# A helical minibinder against an Acidobacteriota CHRD domain protein

## The starting design

The target was a CHRD domain-containing protein from unclassified Acidobacteriota, and the sequence used may be just one domain of it.

Target sequence: MSRMHRSIALFAIASCVFLAACNDNGTTTPSAAPVVFSATLVPSNEVPPVSNAEQAGHGAVQIQFDLTRDAGGAITGAVGTFYFQLTGYPPGTTIVGAHIHPAPAGVNGPVIISTGLATANTRVLDDGTGEFSFTGVFADPALVQQIINNPPAFYFNVHSTTNPGGFSRGQLVRVQ

Starting binder, 71 residues: MDLDSMSPDELLELLVELTQIVEAHGLYMDEEDLMGDDPPDTGPPERRAFAREVRDTYREIYRALAERAAQ

Every structure and effect on binding described here was a computational prediction, and none was measured.

The binder met the target with three helices. On helix 1, L12 rested on target F154, while L15, V16 and T19 lay along the target loop spanning A103 to P110. Binder Q20 and E23 hydrogen-bonded to N108 in that loop. On helix 2, E31 hydrogen-bonded to target H99 and S114, L34 touched target P110, and M35 covered target V111 and I112.

On helix 3, Y58 also leaned on target P110, and Y62 hydrogen-bonded to the backbone of target V111 while touching I112. Further along, binder L65 and A69 met the target's helical L143 and A142, respectively.

Each candidate was made from the best design so far, called the parent, and was compared with it.

## Around target P110 and H159

Binding to the target was examined first for the L34K variant, and the predicted result was a large loss relative to the parent. Binder L34 had rested against target P110, and with lysine there no reliable bound arrangement emerged. A proline ring offers a nonpolar surface with nothing to balance a charge, which probably made lysine a poor neighbor.

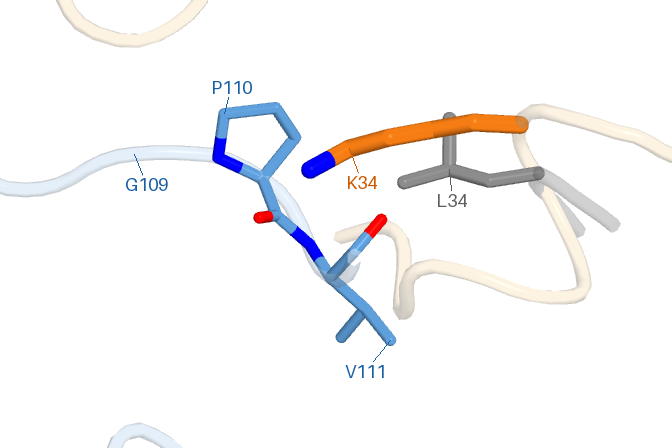
Binder mutation L34K placed on the parent's pose near target G109, P110 and V111, with the old side chain gray, the new one orange and target residues blue. Each close-up shows one of several predicted models, with close polar atoms joined by dashes; the text counts only contacts that most of the models share.

For binding, L15V in helix 1 was predicted to be strongly detrimental. The leucine had been another contact with target P110, and the valine variant could not be placed with confidence. Valine is also nonpolar, but it is shorter and less suited to helices, so it may have fallen short of the ring or unsettled the helix.

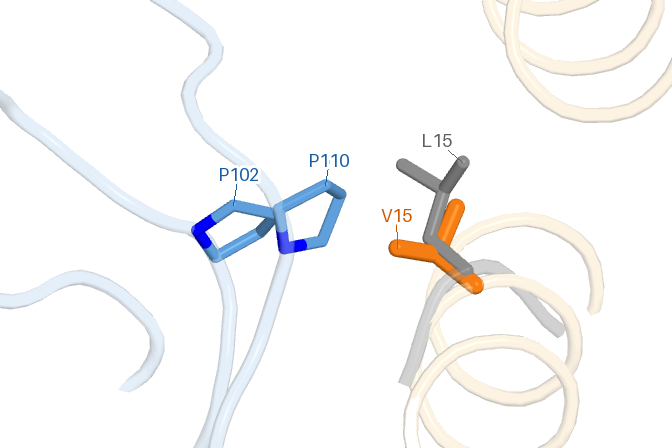
L15V placed on the parent's pose beside target P102 and P110.

The Y28G variant was expected to show much weaker binding than the parent. Y28, in a binder loop, had only grazed target H159 and P164, yet its replacement left the binding mode uncertain. Such light contacts hardly explained the loss. Glycine may have loosened the loop leading into helix 2.

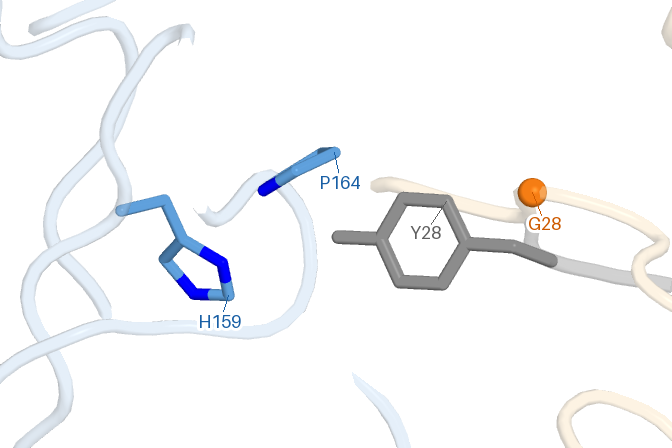
Y28G placed on the parent's pose near target H159 and P164.

## Helix 3 and the start of helix 1

Carrying P8N and A69E, the binder was predicted to attach less firmly. Binder P8 had brushed target Q146, and A69 had sat against target A142. The pair gave no dependable pose. Glutamate could have brought unwanted bulk and charge to a contact between two alanines, but this candidate could not separate the mutations.

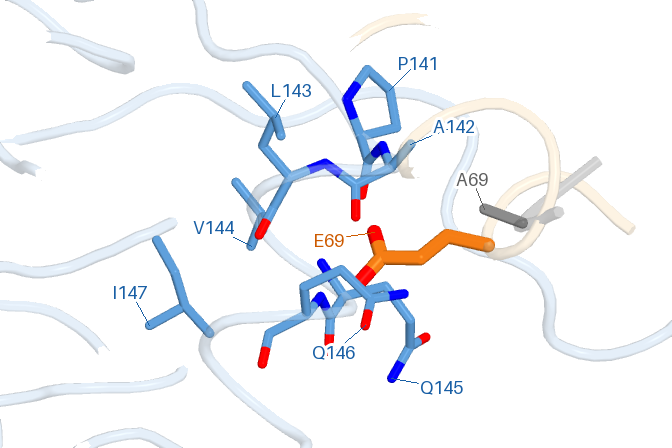
A69E placed on the parent's pose beside target A142, L143 and Q146.

The next candidate combined Y58M and Y62I, and the computed result was a large loss of binding. Binder Y58 had contacted target P110, while Y62 had touched I112 and hydrogen-bonded to the V111 backbone. No convincing complex formed without them. Removing both rings and both hydroxyls may have left helix 3 with too little hold, though neither mutation could be blamed individually.

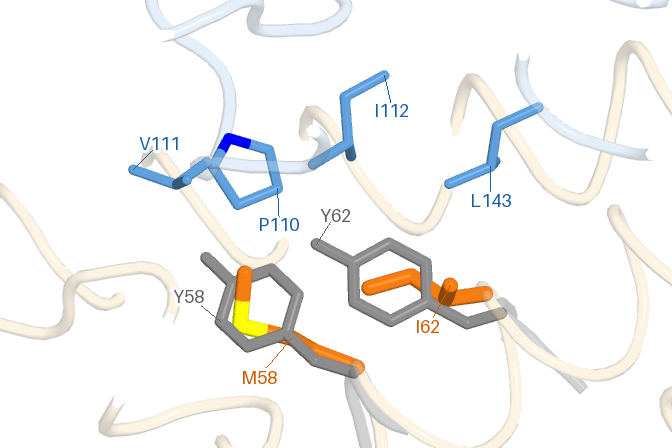
Y58M and Y62I placed on the parent's pose near target P110, V111, I112 and L143.

P8I was predicted to be highly detrimental to binding. The proline had been only just in touch with target Q146, and the isoleucine variant had no trustworthy placement. That contact did not account for the result. Proline often suits the first turn of a helix, and a branched nonpolar residue may have fitted there less well.

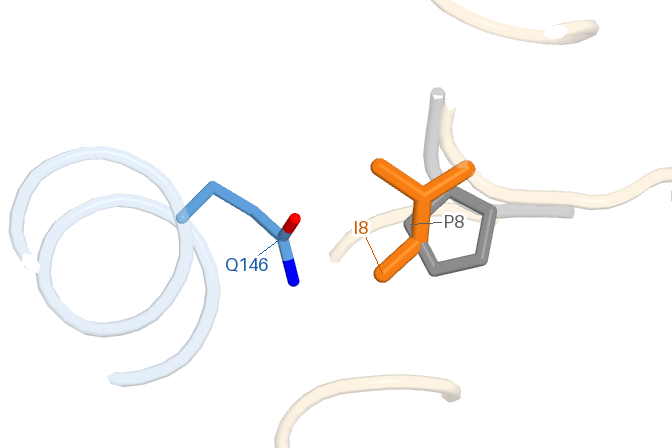
P8I placed on the parent's pose beside target Q146.

## The face of helix 1

The variant with V16I and L27F was expected to bind more strongly than the parent. Binder V16 had touched target A103 and V107, whereas I16 touched P102 and A103. Binder residue 27, in a loop, made no lasting target contact as either leucine or phenylalanine. Isoleucine's extra carbon plausibly improved the nonpolar fit, but an indirect effect of F27 could not be excluded. Both mutations were carried forward.

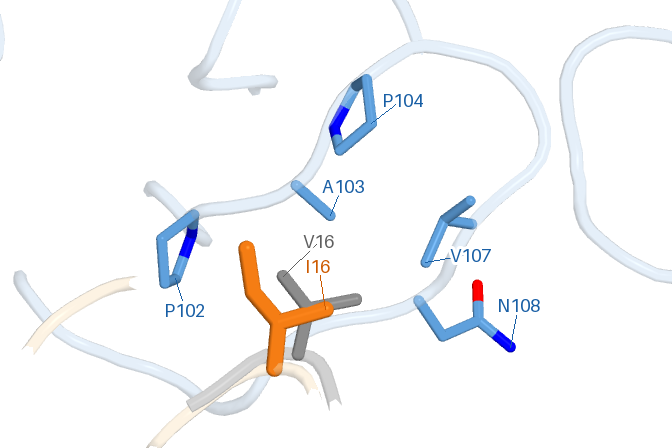
V16I beside target P102, A103 and V107.

With T19N, this new parent was predicted to attach far less firmly. Binder T19 had lain against target N108 and G109, and the asparagine variant did not settle into a credible pose. Asparagine trades threonine's methyl and hydroxyl for an amide, which may have lacked a well-placed hydrogen-bond partner in this parent.

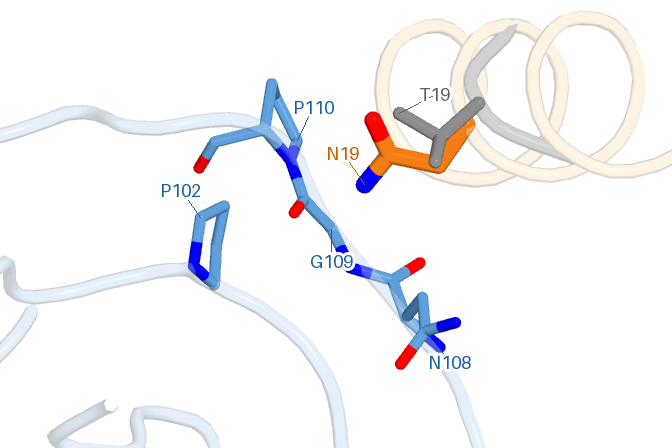
T19N placed on the parent's pose near target N108, G109 and P110.

The L12Q variant came next, and its predicted binding fell far below the parent's. Binder L12 had nestled against target Q146 and F154, while glutamine left the complex poorly defined. Leucine suits the face of an aromatic ring, and burying a polar amide there was probably costly.

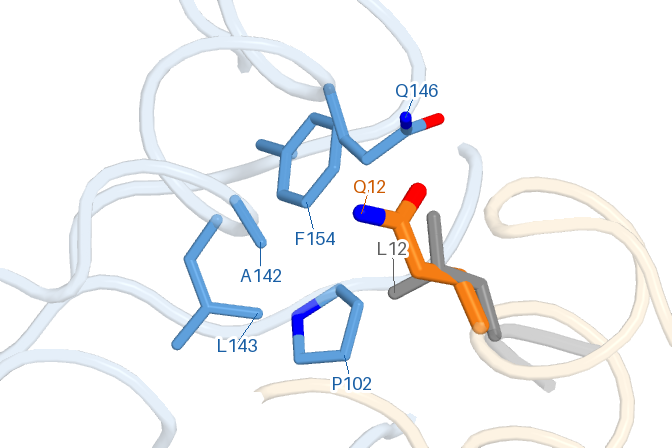
L12Q placed on the parent's pose near target Q146 and F154.

## Along the target's A142 to Q146 helix

For binding, Y62L was predicted to be strongly beneficial. The tyrosine had hydrogen-bonded to the backbone of target V111 and touched I112, whereas the leucine met target L143. Binder Y58 took over the V111 backbone bond, and binder E32 lost a hydrogen bond to target T119.

The smaller side chain apparently let helix 3 settle differently, gaining a leucine-to-leucine contact while the backbone kept a partner. That handover would have been impossible in the earlier Y58M and Y62I candidate, which had neither tyrosine. Y62L joined the parent.

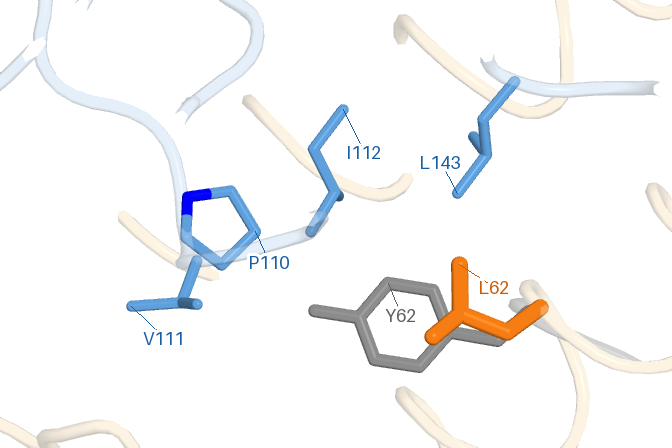
Y62L among target P110, V111, I112 and L143.

The P8W variant was expected to show much weaker binding. Binder P8 now rested on target Q146, and tryptophan reached both Q146 and A142. Elsewhere, however, binder L12 lost target F154, E31 lost its hydrogen bond to target H99, and M35 lost target V111. The large ring seemed to win its local contact by shifting the binder away from more valuable ones.

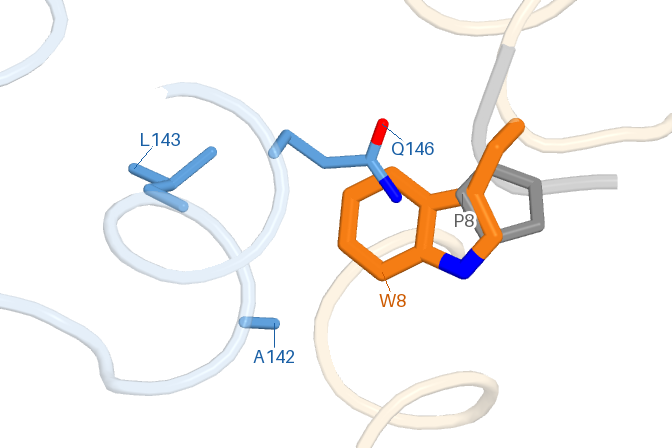
P8W beside target A142, L143 and Q146.

Carrying P8N alone, the binder was predicted to attach about as firmly as the parent. Asparagine lay against target Q146 just as proline had, so a compact polar residue appeared acceptable here. This cast suspicion on A69E in the earlier pair, although the parent had since changed. P8 was retained.

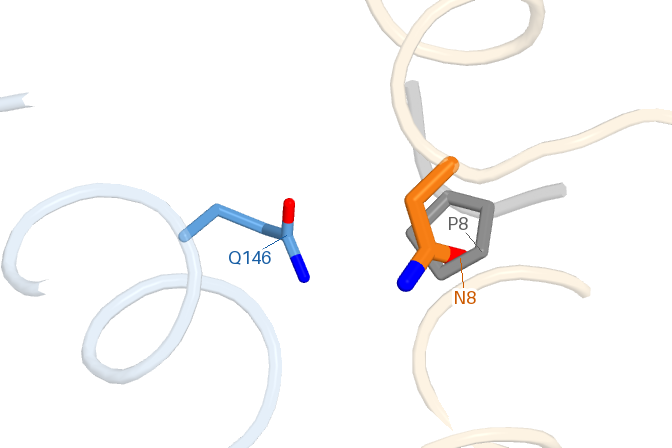
P8N beside target Q146.

Binding was then examined for P8K with E32H, and the prediction was a steep loss. Binder P8 had contacted target Q146, while E32 had only skimmed target A118. The variant had no reliable pose. A long lysine may have fitted poorly at position 8, or removing the acid may have disturbed helix 2, but the contacts did not distinguish these possibilities.

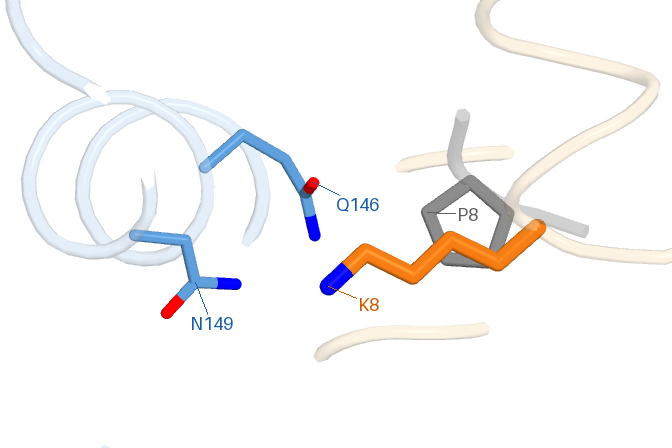
P8K placed on the parent's pose near target Q146 and N149.

## Around target N108 and H99

E23N was predicted to be very detrimental to binding. Binder E23 had both lain against target N108 and hydrogen-bonded to it, and the variant could not be positioned with confidence. Asparagine is shorter and uncharged, so it probably could not reproduce the glutamate's reach or its strength as an acceptor.

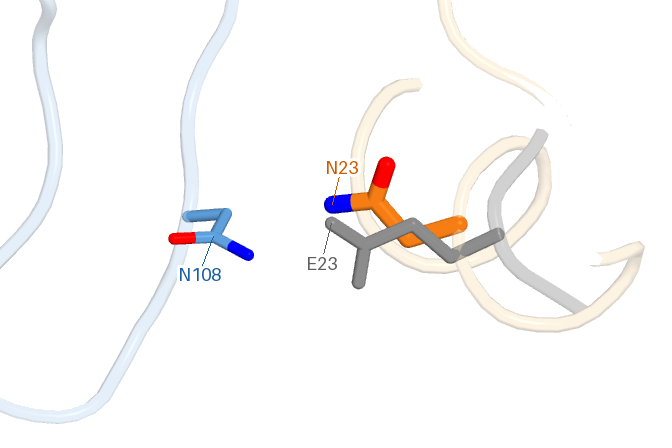
E23N placed on the parent's pose beside target N108.

The variant with L15Y and E31R was expected to bind far more weakly than the parent. Binder L15 had fitted against target P102 and P110, and E31 had hydrogen-bonded to target H99 and S114. No well-defined complex remained. Tyrosine may have crowded the prolines, and arginine, a donor, could hardly replace a carboxylate acceptor. Either mutation might have been responsible.

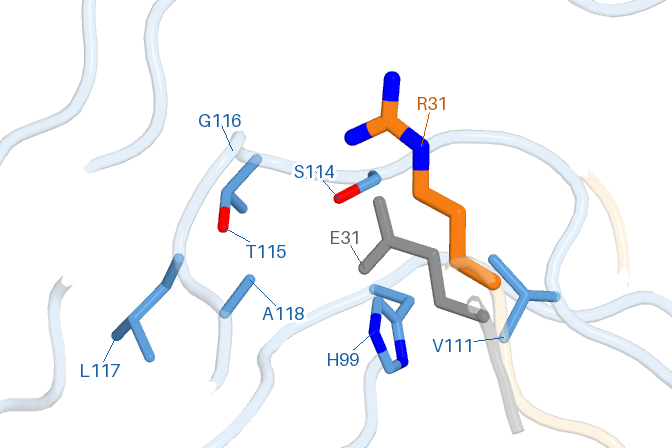
E31R placed on the parent's pose near target H99, V111 and S114.

Carrying T19N, now alongside L62, the binder was predicted to attach more firmly. Where threonine had simply touched target N108 and G109, asparagine hydrogen-bonded to the N108 backbone and lay against G109 and P110. The only difference from the earlier T19N candidate was Y62L, which may have seated the binder so that the amide could find its partner. T19N was kept.

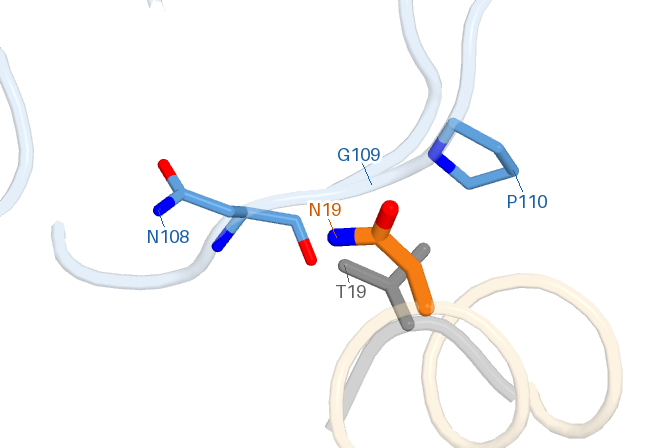
T19N beside target N108, G109 and P110.

## The resulting design

The best design carried V16I, T19N, L27F and Y62L. Its modelled interface was confident, and its predicted binding was far better than that of the starting design.

Final sequence: MDLDSMSPDELLELLIELNQIVEAHGFYMDEEDLMGDDPPDTGPPERRAFAREVRDTYREILRALAERAAQ

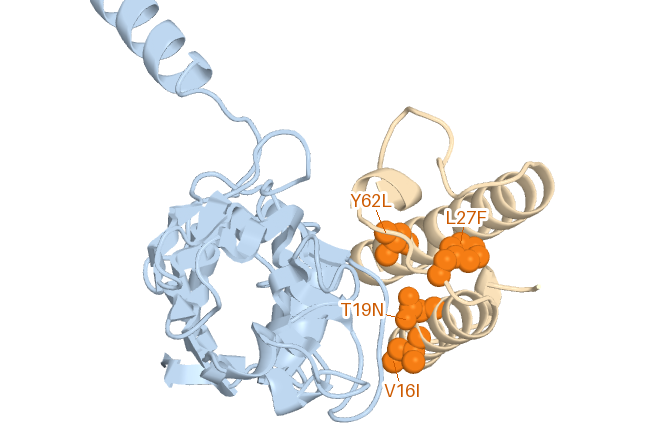
The whole final complex, with the target pale blue, the binder pale orange and the side chains that differ from the start shown as orange spheres.

## What the target wants from a binder

The predictions favored well-fitted nonpolar side chains over the target's prolines and hydrophobic patches. These included binder L12 on target F154, L15 on P110 and L62 on L143. Isoleucine at binder position 16 suited target P102 and A103, though it was only tested together with F27. In the final model, binder M35 covered target V111 and I112, L65 and A69 met the target helix, and Y28 lay against target H159, P164 and G165.

The favored polar contacts were specific. Binder E23 reached target N108, E31 bonded to target H99 and S114, and Y58 bonded to the target V111 backbone. An asparagine at binder position 19 added a bond to the target N108 backbone, but was favored only with L62 present.

The predictions argued against glutamine at binder position 12, lysine at 34, shorter side chains at 15 or 23, glycine at 28, and replacing both helix 3 tyrosines together. At the edge of the interface, they favored keeping position 8 compact, as proline or asparagine, and avoiding isoleucine or tryptophan.